# Point mutations in a minibinder against a bacterial endonuclease

The target is a bacterial endonuclease, or possibly one domain of it.

Target sequence: MRNLQRHLAIACSMVSAAAYADNCLMECPAGVNNGKTITRSVYTLKNNATTKFADWVAYHVTTKTISGPTRKRNWKTDPSLADGNTLEPSDYKNAYATIHTDRGHQVPLASFSNTPDWAQLNFLSNITPQSSALNQGPWNKLENAVRQYVKSGHDVYVVSGPLYESYFASLPNTDKTHTIPSGYFKVIAEKSGSTVKASAFIMEQTAGRYDDYCDTEVTVNEAEQRSGIDFMPGLSVIDEPETEGTLGGLIAELGCS

Starting binder sequence: MERKETMKGMTPAEQGRYLKEQAKKDGEPIYDLNGDDGKVRRWNPDSDDPNDFIDVPDSEFDQ

Backbone model:
């Protein structure tokens, strides 16, 4: 990065966000709205001020980011976004009691528990109202499978985000306009030498708590078509593979058979 | 999914009852992660009230 030579006086606190701003495999996702993109050491995300949620998050899970202590959920409005461009913590009041959603992380808290910036995962720009069955069930199981794969000596790039394919619910205690996702995509990719393997998953807000995430696999092409997002534009430049074997190559590694 | 007992089309109250039945069936805890204080709470399995949650250590649900 040539930016570092122009900022030699960056004696700020540390080899900071620039050293950890490797959240996207090759290039960050493209093809969505003109919302604000925020880059932090723990993620890059693209906020959508109309829906009040990020259209995508991109993150890089490594052995250095996982296996820290359990971190607290101190919810905060994102200080890098103008008021009204996300929800505030008070907008989630009584959501569980009424519509049975959690404050669901898009970038998982445990995947960055061993980093100094873990608290930024609790910014509301990284949160959606996610059904408790999904969040605590197959969504969580997949996130744990990713961390276990990384713990075995790998690192992966992940793009995740909401889908808005049907009405799900509205938050009971906010006057802010917003659109709760009907579901979520997650695309996990690993680069090994010149080879990239990827697997994609789509899960609905109505998923059962005990659904097997392995049954939710879709092709990367399907996830791109349904989201309108080109997740890894560098891969698109390398003739898009049509075979499941080329892009579905992490399913076994993620604990599916 | 073969048995697609989804919450699609359920009201929030129906979804809550569905979640409780599934947790009881398998013995896995259900957590409330929505507190403004950020605390993890676990549904009381001895209760008939689907909103009866008790405070537990955060480490019980490390997501």
């Amino acid at each position: 990065m040539r930016n570092l030579q122009r900022h030699l006086a960056i004696a700020c606190s540390m080899v900071s966000a620039a050293a950890y701003a490797d959240n996207c495999l090759m290039e960050c996702p493209a093809g969505v709205n003109n919302g604000k993109t925020i880059t932090r050491s723990v993620y890059t995300l693209k906020n959508n001020a109309t829906t009040k949620f990020a259209d995508w998050v991109a993150y890089h899970v490594t052995t250095k980011t996982i296996s820290g202590p359990t971190r607290k959920r101190n919810w905060k409005t994102d200080p890098s976004l103008a008021d009204g461009n996300t929800l505030e913590p008070s907008d989630y009041k009584n959501a569980y009691a009424t519509i049975h959603t959690d404050r669901g992380h898009q970038v998982p808290l445990a995947s960055f528990s061993n980093t100094p910036d873990w608290a930024q995962l609790n910014f509301l720009s990284n949160i959606t109202p996610q059904s408790s069955a999904l969040n605590q069930g197959p969504w969580n199981k997949l996130e744990n499978a990713v961390r276990q794969y990384v713990k075995s000596g790998h690192d992966v790039y992940v793009v995740s985000g909401p889908l808005y394919e049907s009405y799900f619910a509205s938050l009971p205690n906010t006057d802010k306009t917003h659109t709760i996702p009907s579901g979520y995509f997650k695309v996990i990719a690993e680069k090994s030498g010149s080879t990239v393997k990827a697997s994609a998953f789509i899960m609905e807000q109505t998923a059962g708590r005990y659904d097997d995430y392995c049954d939710t696999e879709v092709t990367v092409n399907e996830a791109e078509q349904r989201s309108g997002i080109d997740f890894m534009p560098g891969l698109s430049v390398i003739d898009e593979p049509e075979t499941e074997g080329t892009l579905g190559g992490l399913i076994a590694e993620l604990g599916c058979s | 999914m073969e048995r697609k007992e989804t919450m699609k089309g359920m009201t929030p109250a129906e979804q809550g009852r569905y979640l409780k039945e599934q947790a009881k069936k398998d013995g896995e805890p259900i957590y409330d992660l929505n507190g403004d204080d950020g605390k993890v709470r676990r549904w009381n399995p001895d209760s008939d009230d689907p909103n009866d949650f008790i405070d537990v250590p955060d480490s019980e649900f490390d997501q």

All structures here are computed, and every binding outcome is a prediction drawn from them, not a measurement.

## Variant 1: T6Y

Binder residue T6 lies in the N-terminal loop and has no lasting contact with the target. The likely effect of T6Y is that binding gets neither stronger nor weaker than in the reference, the best design so far, which remains the starting binder.

The tyrosine finds no steady partner either. Binder M7 loses its contact with target A133, and binder P12 its backbone hydrogen bond to target H100, apparently at little cost.

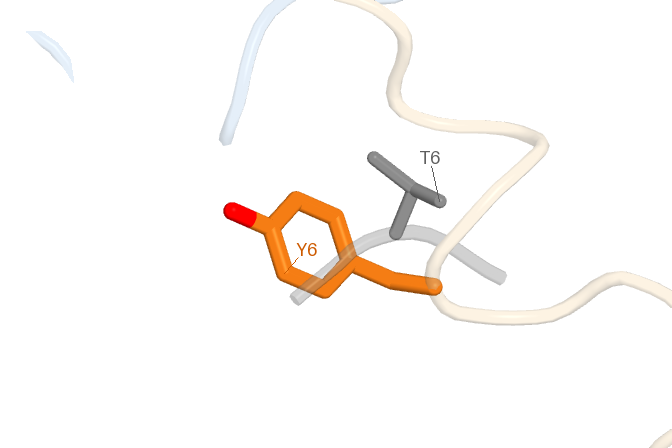
Position 6 in T6Y, with the old binder overlaid on the new pose, the old side chain gray and the new one orange; target residues, blue in these close-ups, are too distant to appear. The close-ups each come from a single predicted structure, whose polar contacts are dashed; a bond that most other predictions lack is treated as absent in the text.

## Variant 2: L33R

The binder's loop residue L33 rests against target D102. The predicted effect of L33R on binding is unfavorable, and the reference stays.

The arginine cannot be placed reliably. A positive charge might seem a good match for D102, but target R103 is next door, and the site may prefer a compact nonpolar group.

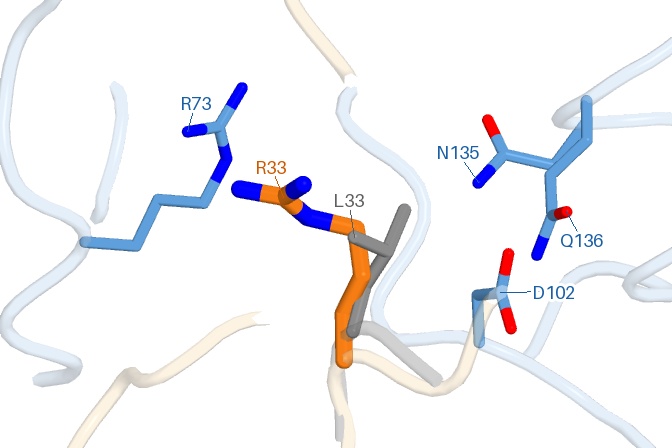
L33R with target R73, D102, N135 and Q136.

## Variant 3: G35E

G35, in the same binder loop, makes a backbone hydrogen bond with target W75. The G35E variant's affinity is estimated to be lower than that of the reference, so glycine stays.

The variant's pose is uncertain. Glycine needs little room and allows backbone angles that other residues resist, and either property could matter here.

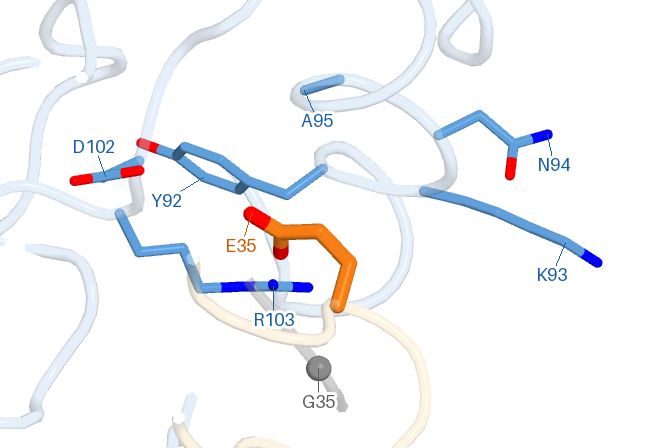
G35E overlaid on the reference pose, with target Y92, K93, N94, A95, D102 and R103.

## Variant 4: M7L

Binder M7, in the N-terminal loop, lies against target A133 and T206. Predicted affinity for M7L stays about the same, and the reference is unchanged.

Leucine holds neither contact. Elsewhere, binder Q15 gains a hydrogen bond to target H100, and binder I30 and N34 meet target R209 and R103, respectively. Binder P12 loses contacts with target I99 and H100, and binder L19 with target A133. These shifts may roughly cancel.

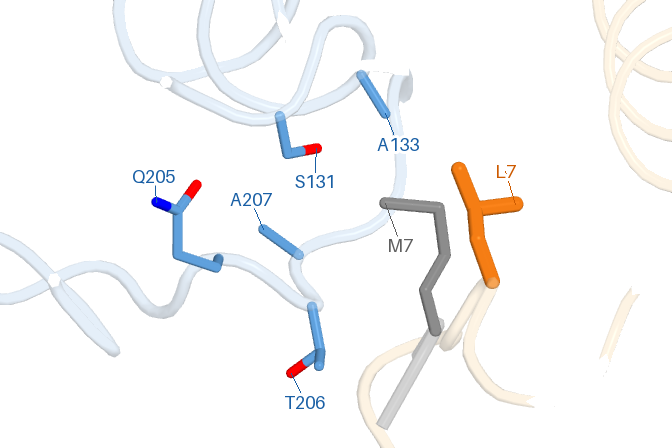
M7L with target S131, A133, Q205, T206 and A207.

## Variant 5: Y31Q

Y31, on the binder's first strand, shares a backbone hydrogen bond with Q136 in a target helix. The Y31Q mutation is predicted to compromise affinity and is not kept.

The model gives no dependable placement for it. Glutamine could make the same backbone bond, so the aromatic ring probably contributes something more, perhaps by bracing the strand.

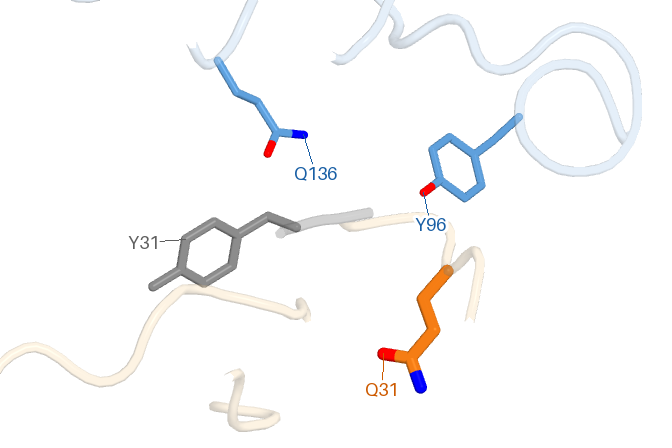
Y31Q overlaid on the reference pose, with target Y96 and Q136.

## Variant 6: V40D

The binder's loop residue V40 only grazes target R73. In the presence of V40D, predicted binding appears diminished, and valine is retained.

No clear binding arrangement emerges, despite the chance of pairing an acid with R73. So slight an original contact does not explain the loss; valine may instead support the binder's own fold.

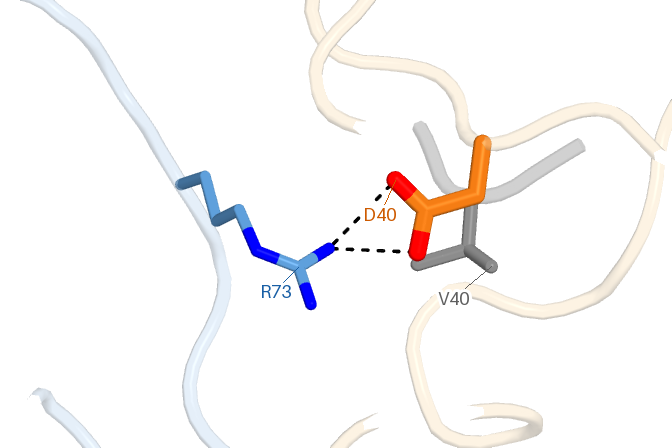
V40D with target R73.

## Variant 7: N34D

The binder's loop residue N34 lies against target Y96 and forms a backbone hydrogen bond with target R103. The likely effect of N34D is that binding gets much stronger, and this variant becomes the reference.

Aspartate keeps both interactions, settles against R103 with a salt bridge, and hydrogen-bonds to the backbone of target A95 and Y96. Binder L33 gains a backbone-to-backbone bond with R103, while the binder P12 bond to target H100 and the packing of binder Q22 against target Y210 disappear. The gain plausibly comes from adding charge with almost no change in shape: one carboxylate serves both an arginine and the backbone of a helix.

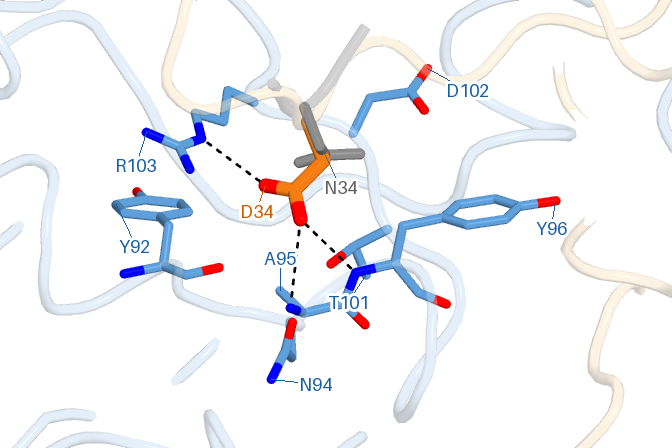
N34D with target Y92, N94, A95, Y96, T101, D102 and R103.

## Variant 8: E5I

Binder E5, in the N-terminal loop, brushes target T206, A207 and G208. The predicted effect of E5I on binding is essentially null, so the N34D reference stands.

Isoleucine makes no persistent contact, which suggests that the glutamate's light touch contributes little.

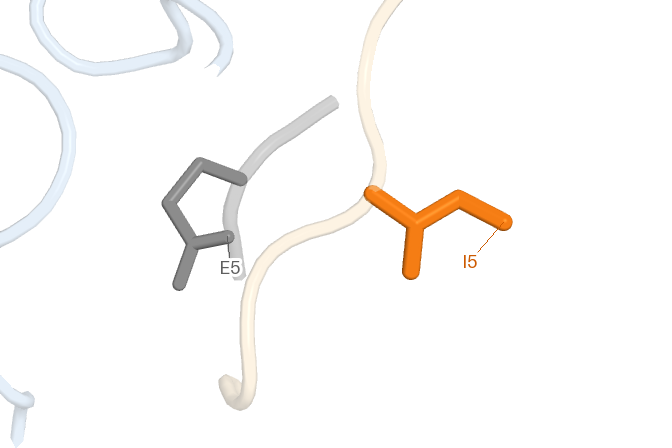
E5I with the old binder overlaid on the new pose and no target residue near enough to draw.

## Variant 9: D36N

The binder's loop residue D36 forms a salt bridge with target R103. The D36N variant's affinity is estimated to be lower than that of the reference, and aspartate stays.

Asparagine still touches R103 and hydrogen-bonds to it, but the salt bridge is gone, as is the packing of binder Y31 against target Q136. Since the two side chains are nearly the same shape, the missing charge is the likely cause.

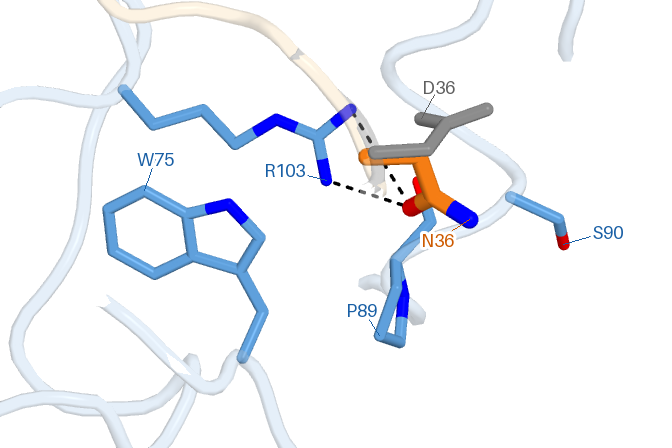
D36N with target W75, P89, S90 and R103.

## Variant 10: L33N

In the current reference, binder L33 nestles against target D102 and Q136, and its backbone pairs with that of target R103. Predicted affinity for L33N goes down sharply, so leucine is kept.

The complex can no longer be modelled with confidence. Both a long charged replacement and a short neutral polar one fare worse, pointing to a need for leucine's nonpolar shape.

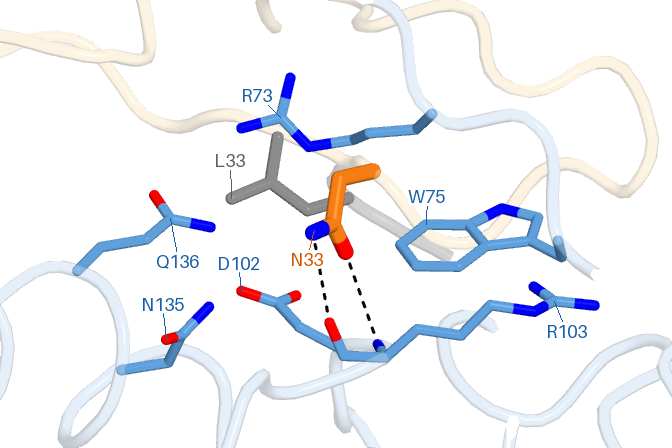
L33N with target R73, W75, D102, R103, N135 and Q136.

## Variant 11: E5D

E5D shortens the binder glutamate that skims target T206, A207 and G208. The mutation is expected to spare affinity, and the reference does not change.

Aspartate lightly touches the same residues plus target A133, and binder R3 gains a backbone-to-backbone bond with target G208. These peripheral contacts seem to count for little.

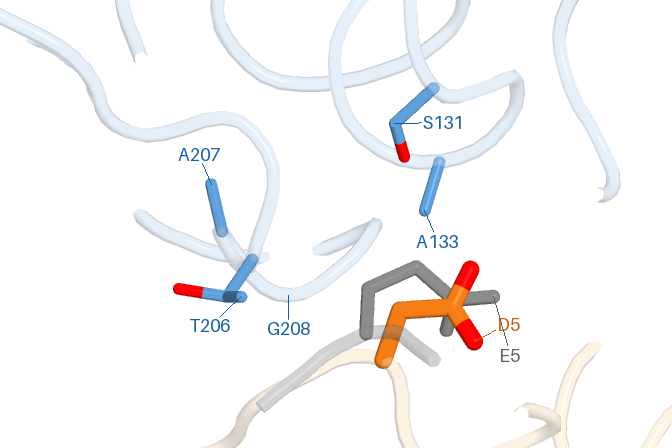
E5D with target S131, A133, T206, A207 and G208.

## Variant 12: G35D

G35D places an acid between binder D34 and D36, where glycine makes its backbone bond with target W75. In the presence of G35D, predicted binding appears greatly diminished, and the mutation is dropped.

The bond to W75 survives, so the contacts do not explain the loss. As with G35E, the side chain may strain the loop or crowd its negative charges. With only acids tried, these explanations cannot be separated.

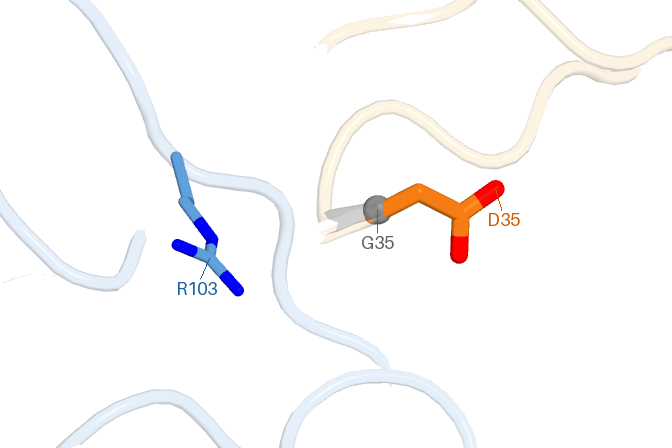
G35D with target R103.

## Variant 13: G16V

G16 sits in the binder's first helix, without any steady target contact. The likely effect of G16V is that binding gets stronger, and G16V/N34D becomes the reference.

Valine makes no steady contact either, and binder P29 loses its backbone hydrogen bond with target R209, so the interface offers no explanation. Replacing a flexible glycine may firm up the helix or fill space within the binder.

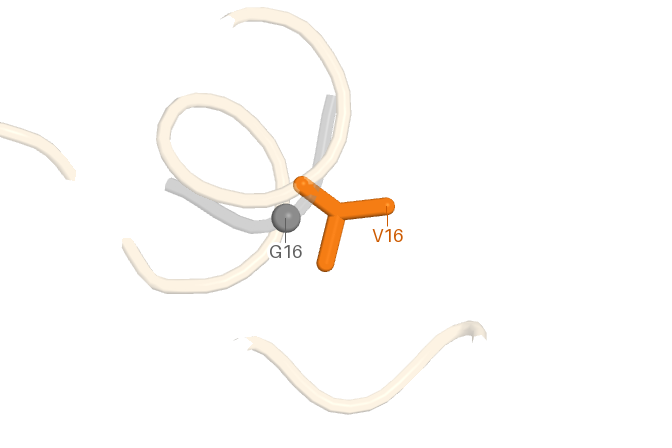
G16V, with no target residue close enough to be shown.

## Variant 14: Q63W

The binder's C-terminal Q63 makes backbone-to-backbone bonds with target L109 and A110, and hydrogen-bonds to target E143 and to both the side chain and backbone of target N135. The predicted effect of Q63W on binding is strongly unfavorable, and glutamine stays.

The variant has no trustworthy pose. A bulky indole probably cannot fit this polar site or reproduce the amide's combination of hydrogen-bond donor and acceptor.

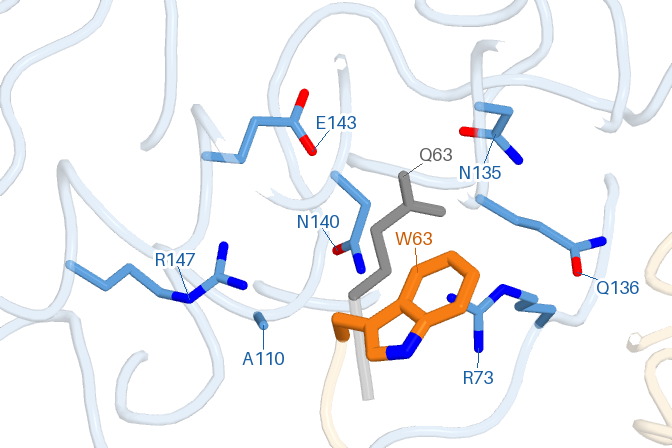
Q63W with target R73, A110, N135, Q136, N140, E143 and R147.

## Variant 15: R3Y

Binder R3, near the N-terminus, has no stable partner on the target. The R3Y variant's affinity is estimated to be lower than that of the reference, which is retained.

Tyrosine leans against target F168 and T206, while binder E28 loses its contact with target Y210. The new packing may come at the price of a poorer fit elsewhere.

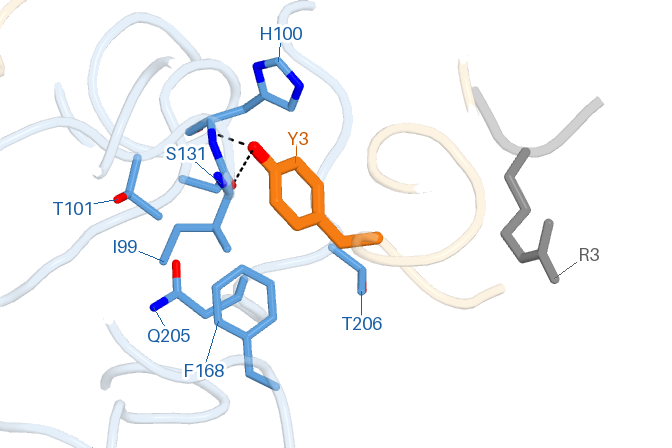
R3Y with the old binder overlaid on the new pose, among target I99, H100, T101, S131, F168, Q205 and T206.

## Variant 16: D37N

The binder's loop residue D37 makes only glancing contact with target R73. Predicted affinity for D37N goes down steeply, so aspartate remains.

Asparagine lightly touches target R73 and N74. Farther away, binder K25 and E28 lose interactions with target Y210, and binder D62 loses its hydrogen bond to target T70. The charge may attract R73 at a distance or help shape the loop, though the local contacts alone do not account for so large a change.

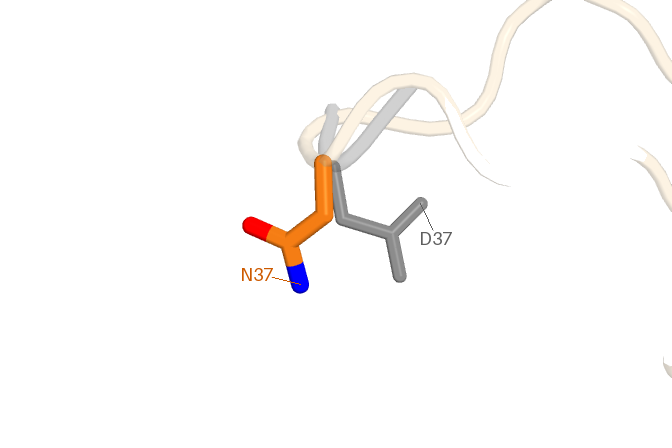
D37N, with no target residue within drawing range.

## Variant 17: D36W

D36W puts a large aromatic group in place of the binder aspartate that pairs with target R103. The mutation is predicted to compromise affinity severely and is not adopted.

Tryptophan makes only marginal contact with target W75 and R103. It loses the charge, as asparagine does, and also lacks asparagine's hydrogen bond, which may explain the larger penalty.

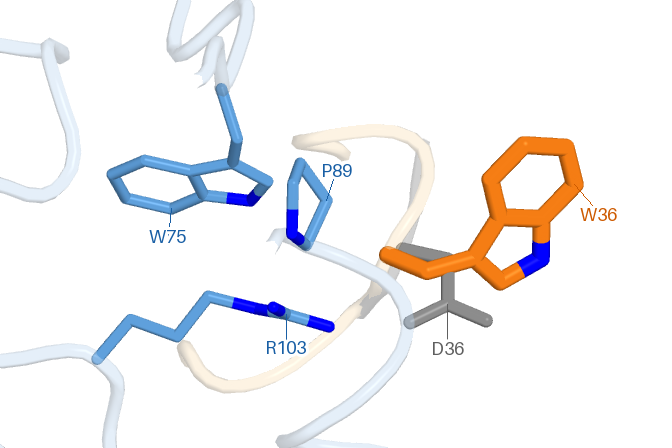
D36W with target W75, P89 and R103.

## Variant 18: E5D

E5D is now made in the G16V/N34D reference, where binder E5 rests against target A207 and G208. In its presence, predicted binding appears essentially unaffected, and the reference holds.

Aspartate keeps the G208 contact and hydrogen-bonds to the backbone of target R209. Once again, position 5 seems to change partners with little consequence.

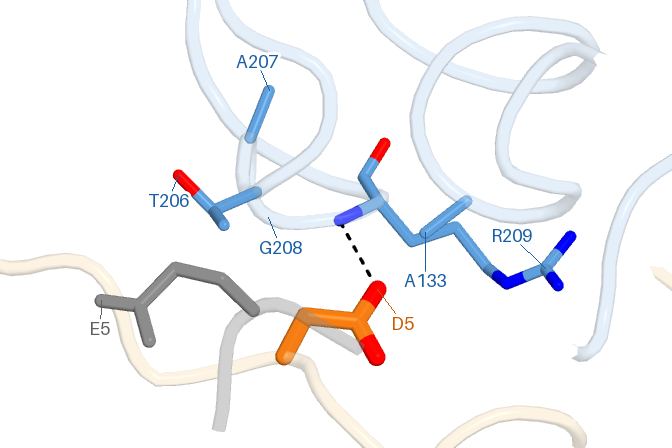
E5D with target A133, T206, A207, G208 and R209.

## The final design

The best design overall is G16V/N34D. Its interface is modelled with confidence, and it is predicted to bind far better than the starting binder.

Final binder sequence: MERKETMKGMTPAEQVRYLKEQAKKDGEPIYDLDGDDGKVRRWNPDSDDPNDFIDVPDSEFDQ

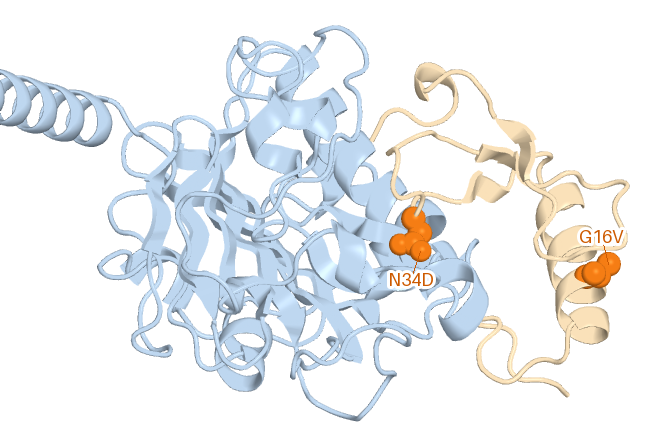
The final complex, with the target pale blue, the binder pale orange and the mutated side chains V16 and D34 as orange spheres.

## What this target wants from a binder

The predictions favor a precisely arranged acidic loop around target R103. Binder D34 and D36 both form salt bridges with it, and D34 also bonds to the backbone of target A95 and Y96. Asparagine is poorer at both positions, as it is at binder position 37. Acids are not welcome everywhere, however: glycine is preferred at 35 and valine at 40.

Beside this loop, the models favor nonpolar L33 against target D102 and Q136, and aromatic Y31 against Q136. A second anchor is binder Q63, whose amide and backbone suit the polar site formed by target L109, A110, N135 and E143. Away from the interface, valine is favored over glycine at binder position 16. Binder E28 pairs with target K141, and binder F53 and F61 lie against target Y96 and Q136/N140, respectively, but these binder positions remain untested.

The substitutions tried at binder positions 5 to 7 make little predicted difference, and tyrosine at 3 is disfavored despite its added contacts. Above all, the predictions argue against polar replacements at 33, acids at 35, loss of charge at 34, 36 or 37, and tryptophan at 36 or 63.